The target is the ASCH domain-containing ribonuclease of Zymomonas mobilis subsp. mobilis.

Target sequence: MTDIPDRKEAVISLWPEFAKAIVSGKKTVEFRRRIPLPALSARIWIYATRPVKSVIGFAYLEAIVQGDVNTLWSRYGREAFLSEQQYRDYFEGTEKATAFLLRDHQPIRPINLDQLKEIRANFQPPQSLTWLRKEETQKLVSLTSQVE

Starting binder, a nanobody: AVQLQASGGGFVQPGGSLRLSCAASGFTFSDRSMGWFRQAPGKEREFVSYIFLSGDSGYYEDSVKGRFTISRDNSKNTVYLQMNSLRAEDTATYYCAAIRFSKDGDIESGVDYWGQGTQVTVSS

Predicted complex (target, then binder):
Amino acid sequence: MTDIPDRKEAVISLWPEFAKAIVSGKKTVEFRRRIPLPALSARIWIYATRPVKSVIGFAYLEAIVQGDVNTLWSRYGREAFLSEQQYRDYFEGTEKATAFLLRDHQPIRPINLDQLKEIRANFQPPQSLTWLRKEETQKLVSLTSQVE
Amino acid sequence: AVQLQASGGGFVQPGGSLRLSCAASGFTFSDRSMGWFRQAPGKEREFVSYIFLSGDSGYYEDSVKGRFTISRDNSKNTVYLQMNSLRAEDTATYYCAAIRFSKDGDIESGVDYWGQGTQVTVSS
């Protein structure tokens, strides 16, 4: 059956260096061209792509700022763990950007892709963003609570 | 014109070592992540390793972790792959790649330039 997600739990994918920077607090702004917008205070789970292939932590969405590419770089570029050239490459041919301002980062023991597929059959790392349903969130949180 | 010239391949016994080099020209080297991929006969090309712009962090496919080390020298426009404890399964053509930053998909989706490759053969 189709549920409409409340947009309070999401997974985003980043290349490993940027994912690690978010969960360590070195990166507090994530720039995107087009992305579905989570609710404010949503928990954003950080999936690090190949070769890590794991959720390695989360952060909470403090604010969403949209504007022109140059203005957002000027205001938030220092917090994005990104060179200006990388930013310009990503936004080539694009006039508008979205900035997710993140707070309260939390690293976790990595939850790998096989474990994610147990939570959601046929889980695929999102190209943009994917919403978690409440029962999927409960399973994911349960895995973060397993201490060894 | 962009050129990526990989070298350092050869024949080696299992347990041996090789160091691959890839000299780059035609673009601003320090603005690109660099990677190594490999393709064995009859198989698809697979990711091996990549290194970020600063050279501080290398990332590795599980099968090569602890045995291979990627590094870069931005003053020489060169990326390296030190391959230790080589196994027969490492036999492949090794390709270096220049990677444009992208948030879409896996890192190989960001490759915009491929080298011609260098052969590594590990034979007992």
């Amino acid at each position: 059956m189709t549920d409409i997600p409340d947009r309070k739990e999401a997974v985003i994918s980043l290349w490993p260096e940027f994912a690690k920077a978010i969960v360590s607090g070195k990166k507090t702004v994530e720039f995107r061209r087009r992305i579905p917008l989570p609710a404010l205070s949503a928990r954003i789970w950080i999936y690090a792509t190949r070769p890590v292939k794991s959720v390695i932590g989360f952060a909470y969405l403090e604010a969403i700022v949209q504007g022109d590419v140059n203005t957002l770089w000027s205001r938030y570029g220092r917090e994005a763990f990104l060179s200006e050239q990388q930013y310009r490459d990503y936004f080539e041919g694009t006039e508008k950007a979205t900035a997710f301002l993140l707070r309260d980062h939390q690293p976790i023991r990595p939850i790998n892709l096989d474990q994610l597929k147990e939570i959601r059959a046929n889980f695929q790392p999102p190209q943009s963003l994917t919403w978690l349903r409440k029962e999927e969130t409960q399973k994911l949180v349960s895995l973060t609570s397993q201490v060894e | 014109a962009v050129q990526l010239q990989a070298s350092g391949g050869g024949f080696v016994q299992p347990g041996g070592s090789l160091r691959l080099s890839c000299a780059a020209s035609g673009f601003t080297f320090s603005d690109r992540s660099m990677g190594w991929f490999r393709q064995a006969p009859g198989k698809e090309r697979e990711f091996v390793s990549y290194i970020f712009l600063s050279g501080d962090s290398g990332y590795y496919e599980d099968s090569v972790k602890g045995r291979f080390t990627i590094s870069r020298d931005n003053s020489k426009n060169t990326v390296y792959l030190q391959m230790n404890s080589l196994r027969a399964e490492d036999t492949a053509t090794y390709y270096c790649a220049a990677i444009r930053f992208s948030k879409d998909g896996d890192i190989e989706s960001g490759v915009d330039y491929w080298g011609q490759g260098t052969q590594v053969t590990v034979s007992s």

The target's site includes aromatic W15, F18 and Y90, basic R32, R33 and R50, and acidic E17, D89 and E92. Numbering is sequential along each chain and follows no antibody scheme. None of these binders has been made or tested; all structures and outcomes are computed.

## Design 1: E108D

Does E108D leave binding unchanged? No, predicted binding goes down slightly. In the binder's CDR3 loop, E108 forms a salt bridge with target R50, while the shorter aspartate finds no steady partner here. Binder R100 also loses its bridge to target E92, so either loss may contribute.

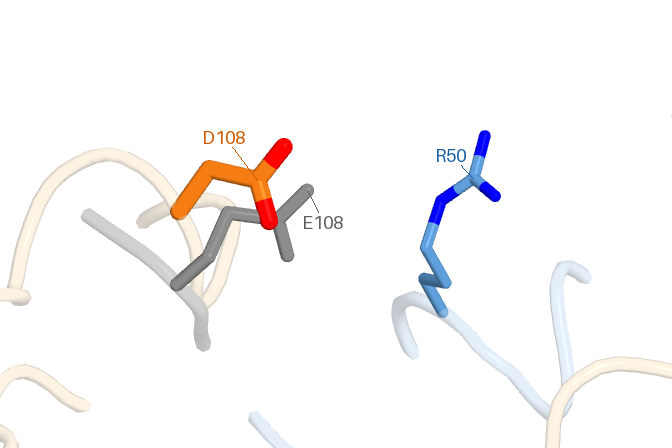
E108D beside target R50, with the old side chain gray, the new one orange and the target blue. Each close-up shows one of several predicted models, with close polar atoms joined by dashes; the description keeps to bonds found in a majority of the models.

## Design 2: S102V

Suppose S102V were introduced. What would happen to binding? It is predicted to weaken. The backbone of this CDR3 serine hydrogen-bonds to target W15. With valine, the binder cannot be placed reliably, so no contacts are available to explain the drop.

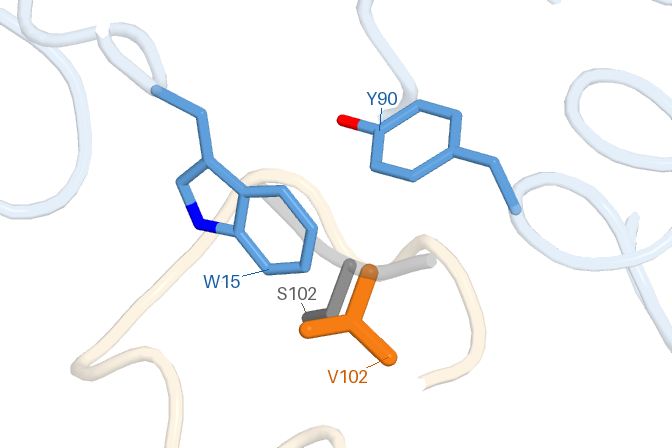
S102V with target W15 and Y90.

## Design 3: I107P

Does I107P outperform the running best, still the starting design? No, they are predicted to perform alike. Isoleucine in CDR3 rests against target W15, which proline only grazes. The binder shifts and brings its Y50 and F52 against that tryptophan, perhaps compensating.

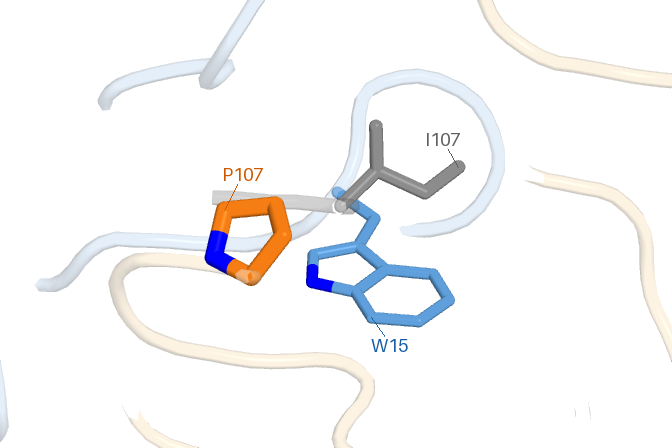
I107P with target W15.

## Design 4: D31Q and D104W

Is the D31Q, D104W design predicted to be the better binder? No, it is comparable. In CDR1, glutamine keeps the contact with target Q85 and hydrogen-bonds to target S83. In CDR3, tryptophan trades a salt bridge with target R33 for broad contact around target F18, R32 and Y90. Binder K103 loses its bridge to target E30, and gains and losses may cancel.

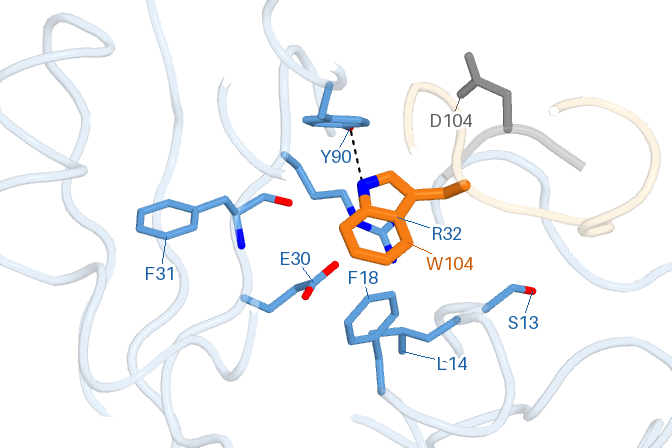
D104W among target residues including F18, E30, R32 and Y90.

## Design 5: D106Q

Does D106Q leave binding unchanged? No, computed binding goes down. This CDR3 aspartate lies against target R50 and pairs with its charge. Neutral glutamine cannot form that salt bridge, a plausible cause, though the mutant yields no dependable complex to inspect.

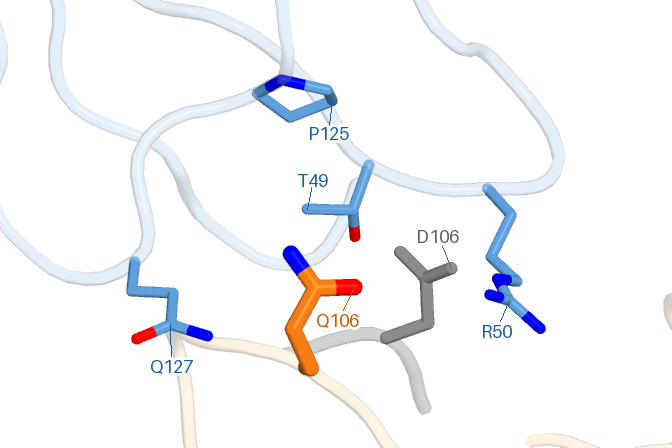
D106Q with target T49, R50, P125 and Q127.

## Design 6: F101Y

Suppose F101Y were introduced. How would binding respond? It is predicted to improve greatly, and this design becomes the running best. Either ring at this CDR3 position nestles among target W15, F18, L82, Q86 and Y90. The added hydroxyl may suit a partly polar pocket, but the unchanged contacts do not explain the gain.

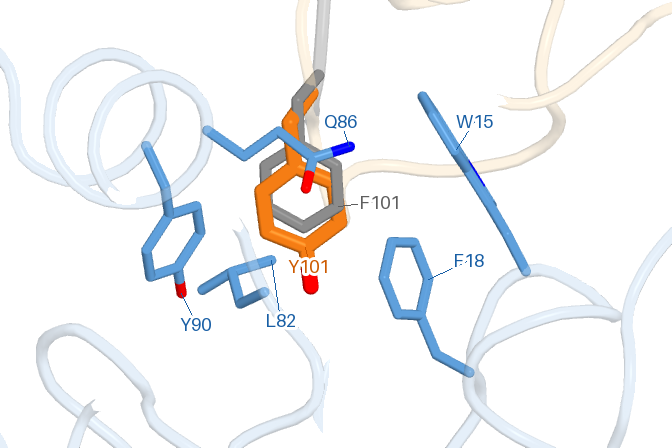
F101Y amid target W15, F18, L82, Q86 and Y90.

## Design 7: S102N and D106S

Does S102N with D106S outperform the running best? No, it is predicted to underperform. Binder S102 leans on target W15, whereas asparagine here only skims W15 and R33. Serine at 106 gives up the salt bridge to target R50. That loss echoes D106Q, although this pair cannot isolate the cause.

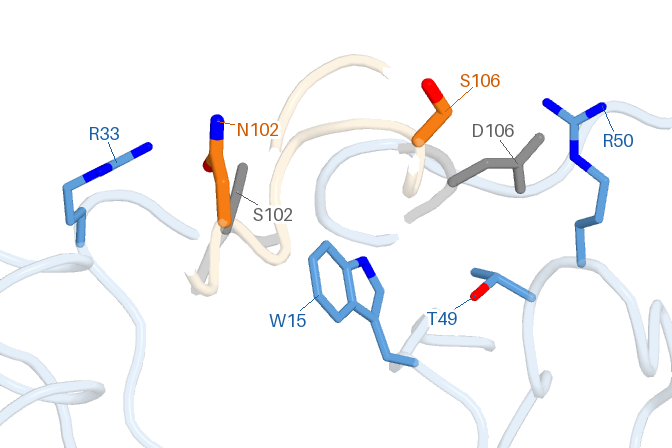
D106S and S102N with target W15, R33, T49 and R50.

## Design 8: S102N and K103P

Is the S102N, K103P design predicted to be the better binder? Yes, by a large margin, and both mutations join F101Y in the running best. Position 102 goes from resting on target W15 to bonding with it through the backbone. Next along CDR3, lysine bridges to target E30 but sits near the like charge of target R32. Proline loses that bridge, keeps contact with target R32 and Y90, and adds a backbone hydrogen bond to that arginine. Binder D104 also gains a hydrogen bond to target Y90. Less repulsion and a stiffer loop may help, but neither mutation can be credited alone.

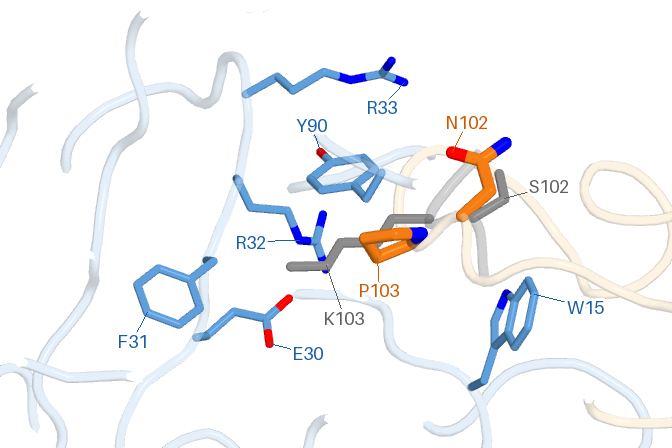
K103P and S102N with target residues including W15, E30, R32 and Y90.

## Design 9: R100K and S109G

Do R100K and S109G leave binding unchanged? No, modelled binding falls. In CDR3, lysine keeps arginine's salt bridge to target E92 but drops its hydrogen bond to the target D89 backbone. Glycine loses serine's faint contact with target W15. The bridge from binder D106 to target R50 also disappears, which may matter.

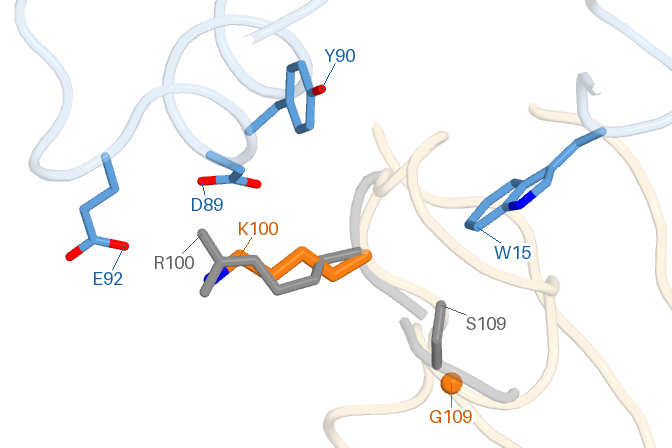
R100K and S109G with target W15, D89, Y90 and E92.

## Design 10: S109E

Suppose the binder carried S109E. What would happen to binding? Little change is predicted. Serine hardly reaches target W15, and glutamate makes no lasting contact, suggesting that this side chain sits at the margin of the interface.

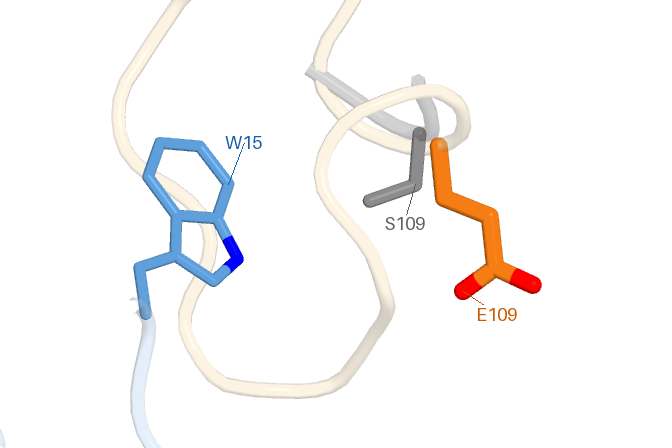
S109E with target W15.

## Design 11: E108D

Does E108D, made on the current running best, outperform it? No, their predicted binding is alike. This time aspartate preserves glutamate's salt bridge to target R50. Whether the shorter acid reaches seems to depend on the surrounding loop.

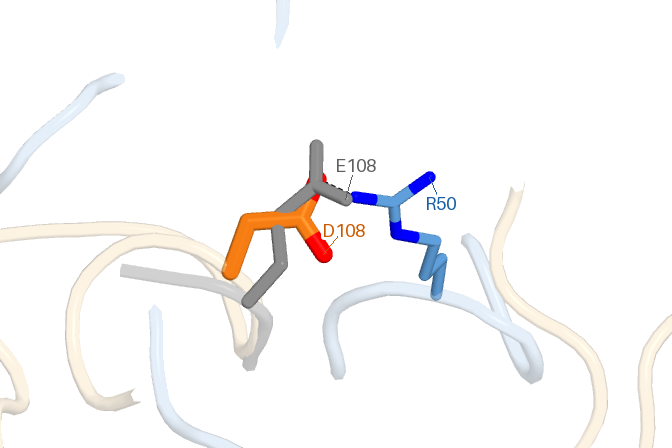
E108D with target R50.

## Design 12: R100K

Is R100K alone predicted to give the better binder? No, a comparable one. Lysine again holds target E92 while losing the hydrogen bond to target D89, so that bond appears dispensable, as does the lost bridge from binder E108 to target R50. The decline in design 9 therefore points to S109G or the combination.

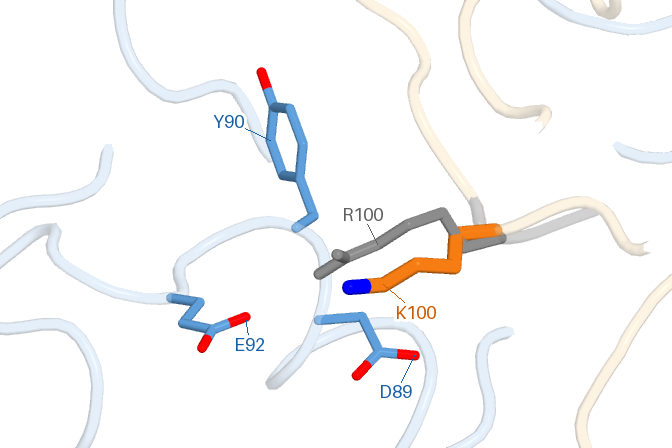
R100K with target D89, Y90 and E92.

## Design 13: D106S and I107P

Do D106S and I107P leave binding unchanged? No, predicted binding drops. Proline here maintains isoleucine's contact with target W15, but serine abandons aspartate's salt bridge to target R50. Since I107P alone is neutral in the starting design, the missing charge is the likelier cause.

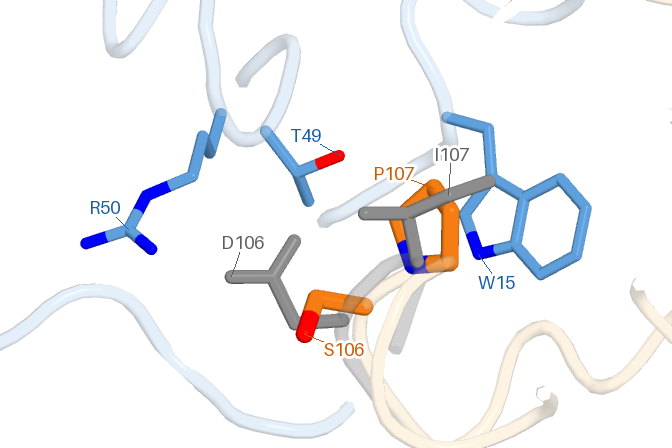
D106S and I107P with target W15, T49 and R50.

## Design 14: Y50N and N102L

Suppose Y50N and N102L were introduced together. What would happen? Binding is expected to weaken sharply. In the running best, Y50 of CDR2 lies against target E17 and hydrogen-bonds to it, while the binder's N102 backbone bonds to target W15. The mutant has no trustworthy bound arrangement, and the mutations' effects cannot be separated.

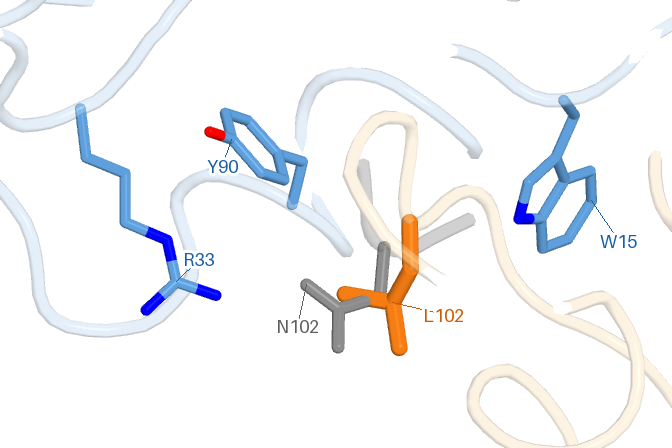
N102L with target W15, R33 and Y90.

## Design 15: R100L

Does R100L outperform the running best? No, its computed binding is weaker. Leucine still touches target D89 but loses the hydrogen bond there and the salt bridge to target E92. Binder D106 also loses its bridge to target R50. Since lysine is tolerated, this acidic patch seems to prefer a positive charge.

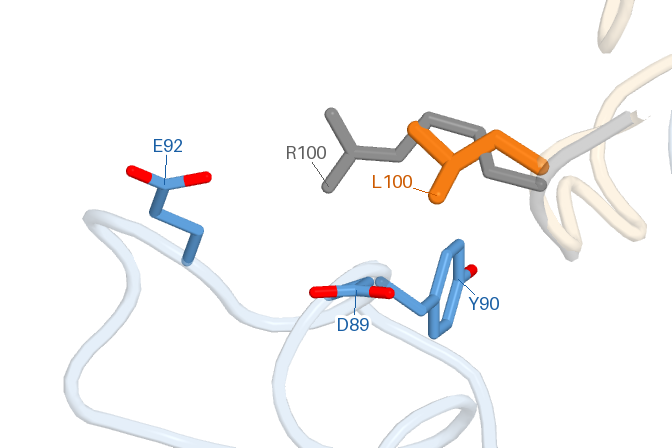
R100L with target D89, Y90 and E92.

## Design 16: Y50M and N102V

Is the Y50M, N102V design predicted to be the better binder? No, far worse. Methionine loses tyrosine's hold on target E17, while valine retains the backbone bond to target W15. This suggests that the tyrosine matters, but valine also fares poorly in design 2 and may share the blame.

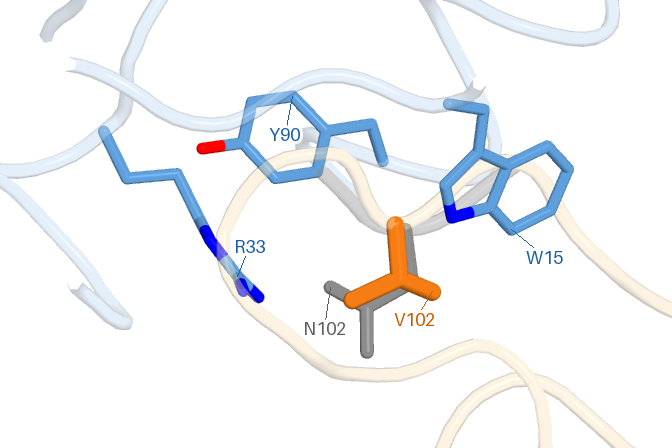
N102V with target W15, R33 and Y90.

## Design 17: F52Q

Does F52Q leave binding unchanged? No, predicted binding rises slightly, and the mutation is kept. In CDR2, phenylalanine touches target E17, F18 and F81, whereas glutamine retains only E17. A polar amide may suit that acidic neighbour, but the contacts offer no clear explanation.

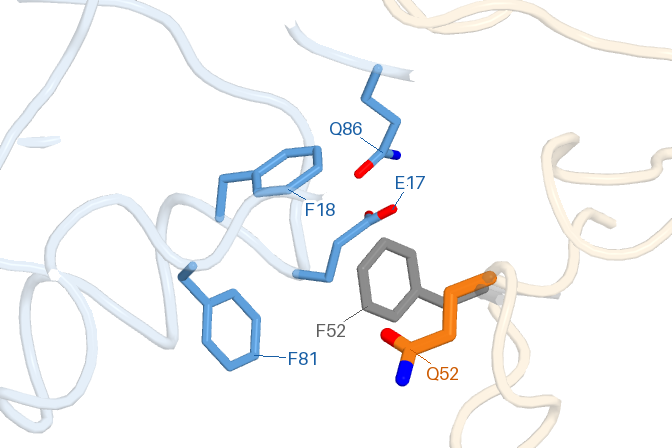
F52Q with target E17, F18, F81 and Q86.

## The resulting binder

Design 17 is the overall best, carrying F52Q, F101Y, S102N and K103P. Its interface is confidently modelled, and its predicted binding is far better than the starting design's.

Final sequence: AVQLQASGGGFVQPGGSLRLSCAASGFTFSDRSMGWFRQAPGKEREFVSYIQLSGDSGYYEDSVKGRFTISRDNSKNTVYLQMNSLRAEDTATYYCAAIRYNPDGDIESGVDYWGQGTQVTVSS

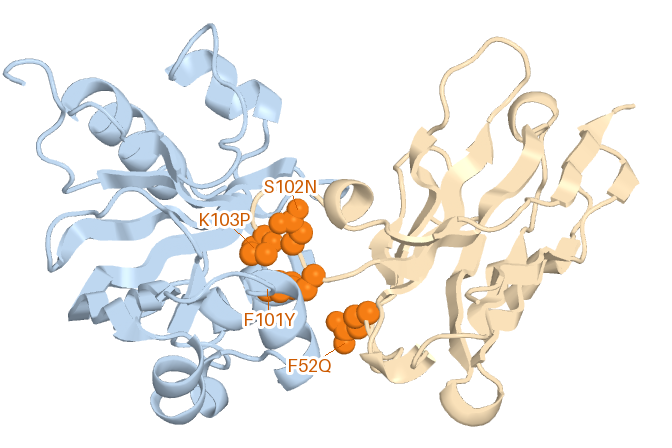
The final complex, with the target pale blue, the binder pale orange and the mutated side chains as orange spheres.

## What this target wants

The predictions favor an interface carried mainly by CDR3, with tyrosine at binder position 101 among target F18, L82, Q86 and Y90. They favor asparagine and proline together at 102 and 103, where the loop bonds to target W15 through its backbone and meets target R32 without a competing positive charge.

Around this core, they favor matched charges: aspartate at 106 for target R50, and arginine or lysine at 100 for target D89 and E92. In CDR2, tyrosine at 50 appears worth keeping against target E17, and glutamine has a slight edge at 52. Binder positions 107 to 109 tolerate some substitutions, depending on context.

The predictions argue against neutralizing binder position 100 or 106 and against branched hydrophobic residues at 102. Replacing binder Y50 also looks risky, though that evidence comes only from paired mutations.